The RRM domain of human heterogeneous nuclear ribonucleoprotein L poses a problem of mixed chemistry. At this site, a helix displays leucines, a glycine and a phenylalanine, with charged and polar groups close by. A binder has to cover the greasy surface while leaving those groups either paired or in water.

The target sequence is: RIQHPSNVLHFFNAPLEVTEENFFEICDELGVKRPSSVKVFSGKSERSSSGLLEWESKSDALETLGFLNHYQMKNPNGPYPYTLKLCFS

The starting 81-residue minibinder is: SEARMREVLVEEALEIMETSGLDFDDLSRGLNVVARALLEDLTLDQFDARFRRYFADETDRAEVAAVYRLMRSLFRDALAQ

Here is the predicted structure of the unmutated complex.
């Protein structure tokens, strides 16, 4: 499916307890800009969370897509990591 | 130093995403290979091997070949800077 670049990424398959600070730490680790807005959706799944990440430009969002897509997030409650999935919103 | 795409490379990547007409899943996977190659300081030959491994059974698909050409060009431009 074709998607057009946007300044907002939709994230999927993050830990239920994911926070804005978790995303900041990952962005800092990978050397990309922190999102200016993080919104975590509630009530969509019992196992993982989804939401939105926003930057000031689609250039910043695209860079984050390249580096963060499929990032292995630690699972504090089990043995399997969460594989972060990203797309344009 | 930090593994970050330079402004010029991000503009080239945006052009690819906006104009290629290729499938998003293939493009985003290809961009992920470019990003990882930058993080690991790969040579162009190492990039070629990594892309083939990442796309393995799919290399005969014409769309994957198109993604490969575009992403290889992007990575080569990164190395030239």
């Amino acid at each position: 499916r074709i998607q057009h670049p946007s300044n907002v990424l939709h994230f999927f398959n993050a830990p239920l307890e994911v926070t804005e600070e978790n995303f900041f730490e990952i962005c800092d680790e990978l050397g990309v800009k922190r999102p200016s807005s993080v919104k975590v959706f509630s009530g969509k799944s019992e196992r993982s969370s989804s939401g939105l990440l926003e930057w000031e430009s689609k250039s910043d969002a695209l860079e984050t897509l390249g580096f963060l897509n499929h990032y292995q997030m630690k699972n504090p409650n089990g043995p399997y990591p969460y594989t972060l999935k990203l797309c344009f919103s | 130093s930090e593994a970050r795409m330079r402004e010029v490379l991000v503009e080239e990547a945006l052009e690819i995403m906006e104009t290629s007409g290729l499938d998003f899943d293939d493009l985003s996977r290809g961009l992920n290979v470019v990003a990882r190659a930058l993080l690991e300081d790969l040579t162009l030959d190492q990039f070629d091997a990594r892309f083939r491994r990442y796309f393995a059974d799919e290399t005969d698909r014409a769309e994957v070949a198109a993604v490969y050409r575009l992403m290889r060009s992007l990575f080569r431009d990164a190395l030239a800077q």

Every structure and binding outcome here comes from computation rather than experiment.

The starting binder uses its first two helices. On helix 1, Leu14 and Met17 lie against target Pro5 and Leu62, and Glu18 pairs with target Lys58. On helix 2, Phe24 reaches target Leu65 and Phe88, while Leu31, Ala35 and Leu39 cover target Leu62, Gly66 and Phe67. Each candidate is made from the parent sequence, meaning the best design so far, and compared with it.

## Candidate 1: positions 24 and 41

Here Phe24 to Gln and Asp41 to Gly together lower predicted binding sharply. In the parent, the Phe24 ring lies against target Gln3, Leu65, Cys87 and Phe88, whereas Asp41 sits in a binder loop with no lasting target contact. The candidate cannot be placed reliably on the target. Losing the ring's nonpolar cover is a plausible cause, although the edits are not tested separately. The parent sequence stays.

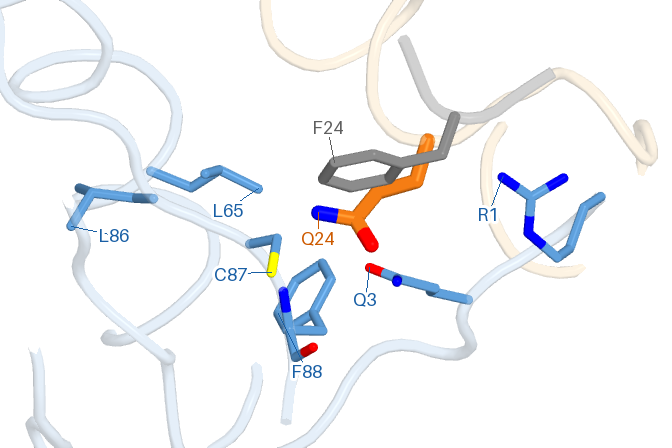
Binder Phe24 to Gln, with the old side chain in gray, the new one in orange, and target residues including Gln3, Leu65, Cys87 and Phe88 in blue. Dashes in these pictures mark polar contacts in a single prediction; a bond that most other predictions lack is treated as absent in the text.

## Candidate 2: positions 17, 24 and 41

For the modelled complex, combining Met17 to Phe, Phe24 to Gln and Asp41 to Gly is a strongly affinity-enhancing change. Binder Phe17 keeps methionine's contacts with target Pro5 and Leu62 and extends to Leu65 and Phe88. Binder Gln24 rests only on target Gln3, and Gly41 stays out of the interface. Further along helix 1, Arg6 gains a salt bridge to target Glu63, and Leu9 meets target Phe67.

Only Phe17 distinguishes this candidate from the previous one, so it earns the credit in this background. Its ring seems to cover, from helix 1, the patch that Phe24 covered from helix 2. All three edits enter the parent sequence.

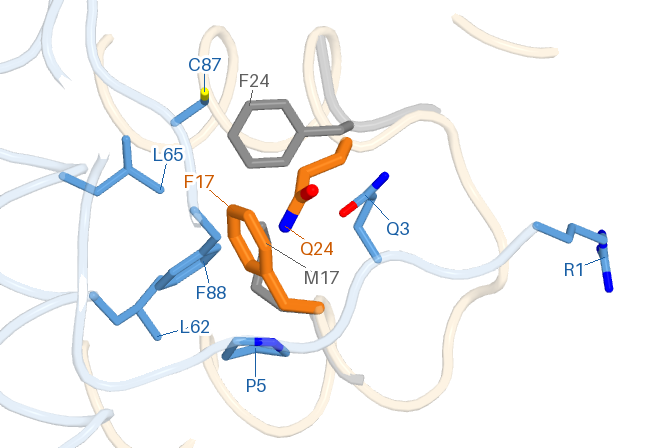
Binder Met17 to Phe and Phe24 to Gln, with target residues including Gln3, Pro5, Leu62, Leu65 and Phe88.

## Candidate 3: position 10

Judged against the parent sequence, Val10 to Arg confers weaker predicted binding. This helix 1 position still touches target Ser59 and Glu63, and now forms a salt bridge with the latter. However, binder Phe17 loses target Leu65 and Phe88, and binder Glu18 loses target Pro5. The new ion pair probably cannot repay that lost packing, and valine stays.

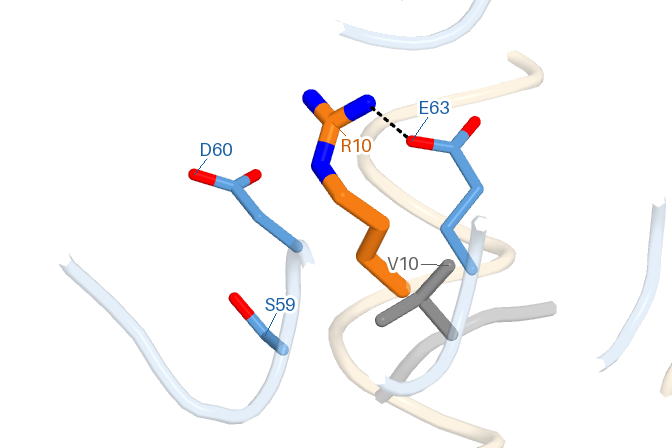
Binder Val10 to Arg, with target Ser59, Asp60 and Glu63.

## Candidate 4: position 21

Modelling suggests that with Gly21 to Val the binder retains about the same affinity. The loop glycine only grazes target Ile2, and valine finds no regular partner. Binder Asp25 gains polar contacts with target Arg1 and Gln3, while binder Phe17 loses target Pro5 and Leu65, so the shifts may cancel. The edit is not kept.

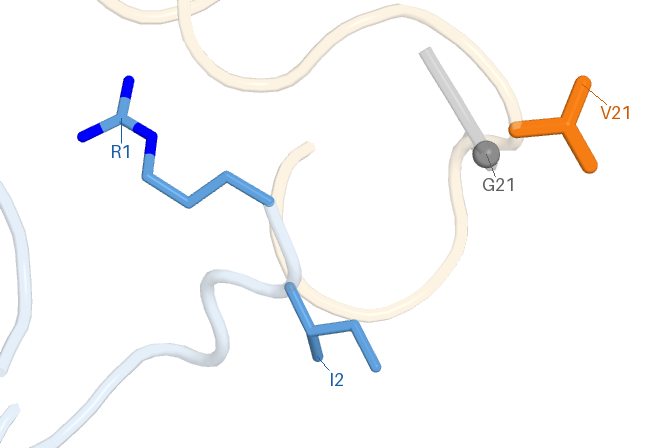
Binder Gly21 to Val, with target Arg1 and Ile2.

## Candidate 5: position 14

Leu14 to Phe is predicted to destabilize the complex severely. The leucine fits among target Pro5, Leu62 and Lys58, and its replacement leaves no trustworthy binding geometry. Both side chains are hydrophobic, so the likely trouble is shape: a broad, rigid ring may not fit where a branched leucine does. The parent keeps Leu14.

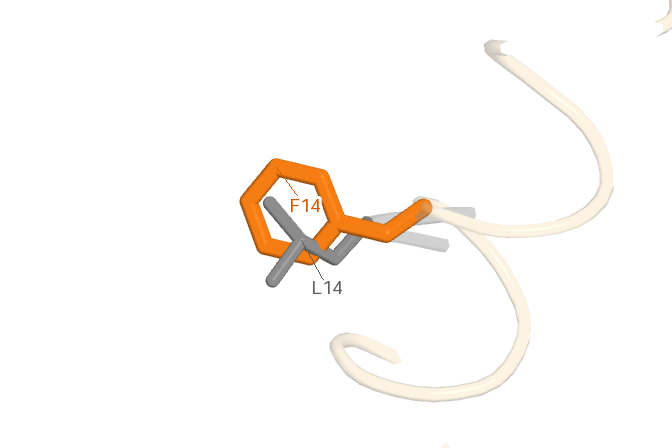
Binder Leu14 to Phe, with the parent overlaid on the candidate's pose.

## Candidate 6: positions 13 and 26

With Ala13 to Gly and Asp26 to Tyr in place, the binder roughly matches the parent sequence in predicted binding. Position 13 on helix 1 just brushes target Leu62 as either residue, and position 26 on helix 2 has no steady partner before or after. Such marginal positions fit a neutral result, and neither edit is taken up here.

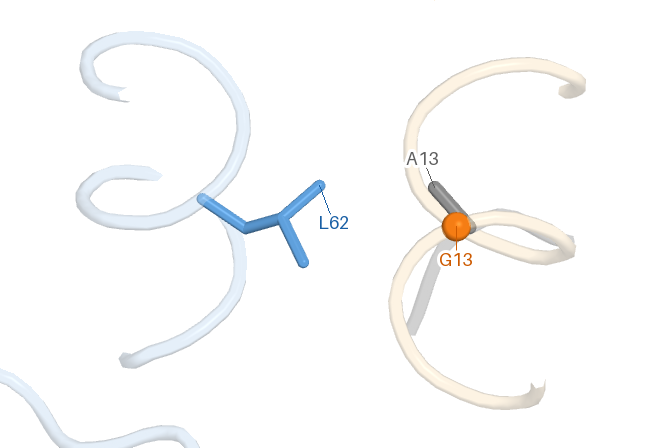
Binder Ala13 to Gly, with target Leu62.

## Candidate 7: positions 6, 21 and 31

Here Arg6 to Leu, Gly21 to Asp and Leu31 to Ser greatly lower computed binding. In the parent, Arg6 hydrogen-bonds to the backbone of target Leu30 and Gly31, pairs with target Glu63 and leans on target Phe67. Binder Leu31 covers target Leu62 and Gly66, while Gly21 is peripheral.

The candidate has no dependable placement. Leucine cannot make arginine's polar bonds, and serine offers little nonpolar surface, so either loss could matter, but the blame cannot be divided. All three edits are dropped.

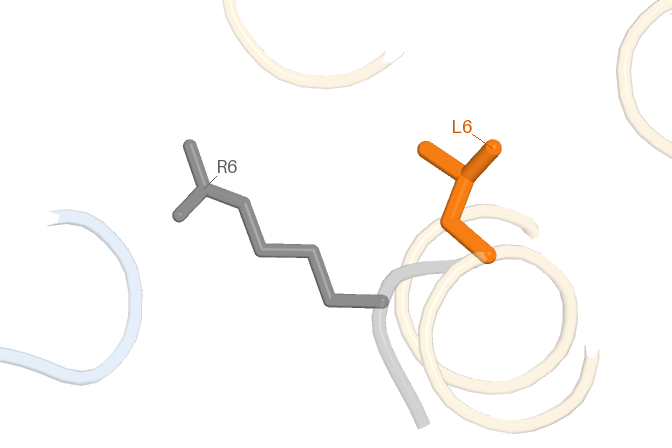
Binder Arg6 to Leu, with the parent superposed on the candidate's pose.

## Candidate 8: positions 24, 31 and 39

In the modelled complex, Gln24 to Thr, Leu31 to Ser and Leu39 to Met make a strongly affinity-reducing combination. The original helix 2 residues contact target Gln3, Leu62 with Gly66, and Phe67, respectively. The new arrangement is too uncertain to read. Ser31 recurs from the previous candidate, which casts suspicion on it without isolating it. The parent sequence is unchanged.

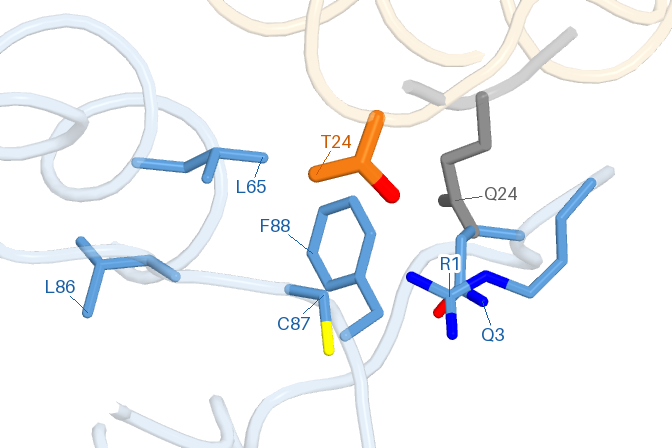
Binder Gln24 to Thr, with target residues including Arg1, Gln3, Leu65 and Phe88.

## Candidate 9: position 28

Against the parent sequence, Ser28 to Gly confers slightly better predicted binding. The serine on helix 2 touches target Leu65 and hydrogen-bonds to target Asn69. Glycine gives up the former contact and bonds to Asn69 through its own backbone. Binder Ala13, Leu14 and Arg29 settle against target Leu62, Ser59 and His70, respectively, although binder Leu9 leaves target Phe67. Removing the side chain may let the helices sit a little closer. Gly28 is carried forward.

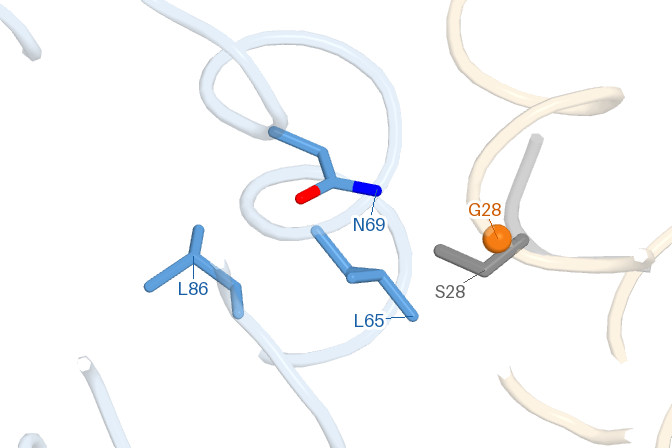
Binder Ser28 to Gly, with target Leu65, Asn69 and Leu86.

## Candidate 10: position 36

Modelling suggests that with Arg36 to Val the binder loses much of its affinity. This helix 2 arginine only skims target Leu30, and the variant has no convincing docked position, so the contacts do not explain the result. Valine's poor helix propensity or the lost charge could contribute. Arg36 stays.

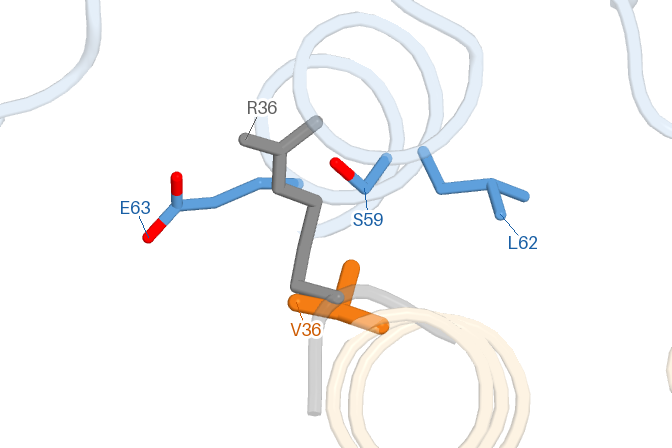
Binder Arg36 to Val, with the parent overlaid on the candidate's pose beside target Ser59, Leu62 and Glu63.

## Candidate 11: positions 28, 39 and 72

The predicted outcome of Gly28 to Ser, Leu39 to Lys and Arg72 to Ala is a much less stable complex. Binder Ser28 touches target Leu65 again but lacks the bond to Asn69. Binder Lys39 lies against target Leu30, giving up leucine's contact with Phe67, and position 72 on helix 4 remains outside the interface. Binder Asp25 also loses a salt bridge to target Lys85.

Since serine versus glycine made only a slight difference earlier, putting a charge in place of Leu39 is a reasonable suspect, though unproven. None of these edits is kept.

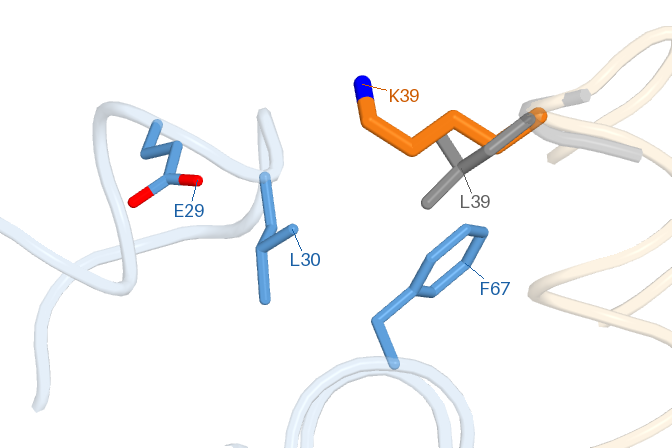
Binder Leu39 to Lys, with target Glu29, Leu30 and Phe67.

## Candidate 12: position 6

With Arg6 to Tyr in place, the binder is expected to fall far short of the parent sequence. No reliable complex emerges, and this time a single edit is responsible. Tyrosine could in principle lie against target Phe67, but it cannot form the salt bridge to target Glu63 or donate hydrogen bonds to the target backbone as a guanidinium group does. That combination appears important, and Arg6 is retained.

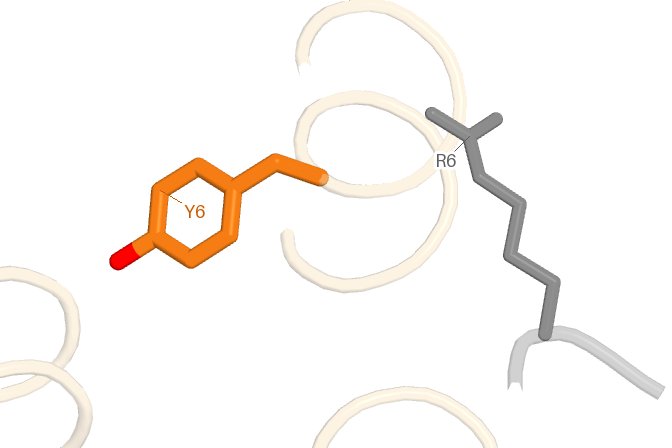
Binder Arg6 to Tyr, with the parent laid over the candidate's pose.

## Candidate 13: positions 13 and 26

Here Ala13 to Gly and Asp26 to Phe raise predicted binding slightly. Binder Gly13 only grazes target Leu62, where alanine made firm contact, and Phe26, like the aspartate, has no lasting partner. Binder Leu9 regains target Phe67, but the edited residues' own contacts do not explain the gain. A similar pair was neutral in candidate 6, so the small effect deserves caution. Both edits join the parent sequence.

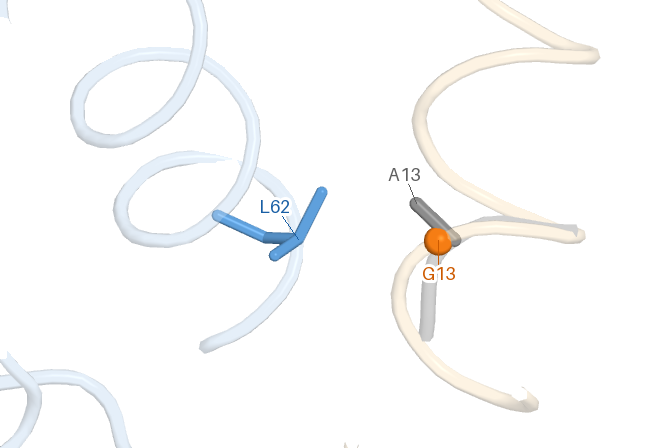
Binder Ala13 to Gly, beside target Leu62.

## Candidate 14: positions 39 and 54

For the computed complex, Leu39 to Tyr with Tyr54 to Asp is roughly affinity-neutral. Binder Tyr39 keeps the contact with target Phe67 and adds target Leu30, while position 54 on helix 3 engages the target in neither form. Position 39 thus seems to tolerate a ring that preserves the Phe67 contact. Neither edit is carried forward.

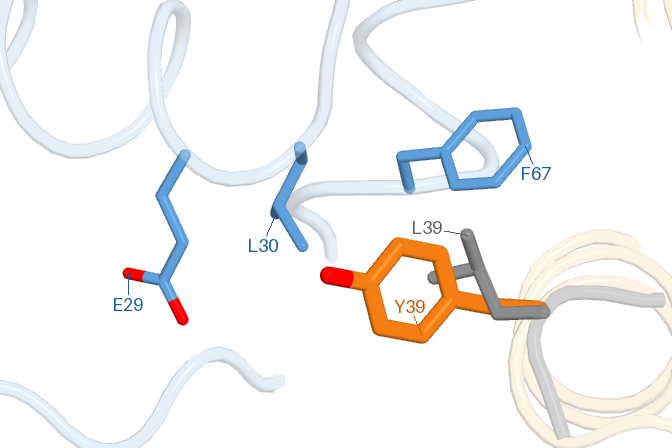
Binder Leu39 to Tyr, with target Glu29, Leu30 and Phe67.

## What the predictions favor

Candidate 13 ranks best overall, with predicted binding far better than the start. It carries Ala13 to Gly, Met17 to Phe, Phe24 to Gln, Asp26 to Phe, Ser28 to Gly and Asp41 to Gly.

Its sequence is: SEARMREVLVEEGLEIFETSGLDQDFLGRGLNVVARALLEGLTLDQFDARFRRYFADETDRAEVAAVYRLMRSLFRDALAQ

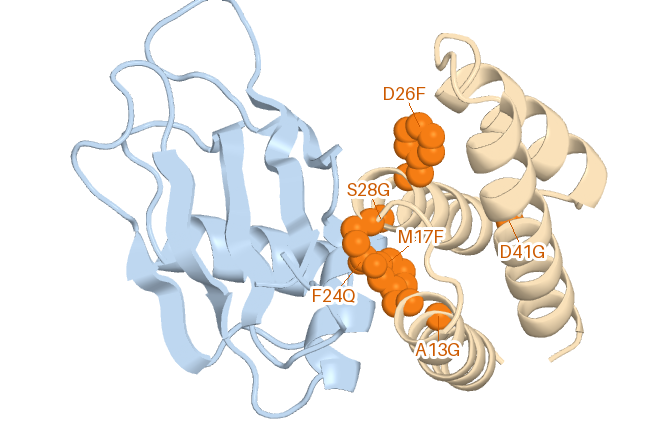
The whole final complex, with the target pale blue, the binder pale orange and side chains that differ from the start as orange spheres.

The predictions favor a closely fitted nonpolar core. On the binder, that means an aromatic ring at 17 spanning target Pro5, Leu62, Leu65 and Phe88, with leucine at 14 and compact valine at 10. Binder Leu31 and Ala35 cover target Gly66, and leucine or perhaps tyrosine at 39 suits target Phe67. Glycine at 28 is slightly preferred beside target Asn69.

Around that core, the models favor arginine at binder position 6, linking target Glu63 to the backbone of target Leu30 and Gly31. Binder Glu18 and Asp25 pair with target Lys58 and Lys85, and binder Asn32 bonds to the target backbone, although these three are untested by edits.

The predictions argue against Tyr6, Arg10, Phe14 and Val36 in the binder and, less certainly, against Ser31, Lys39 or removing the ring at 24 without supplying one at 17.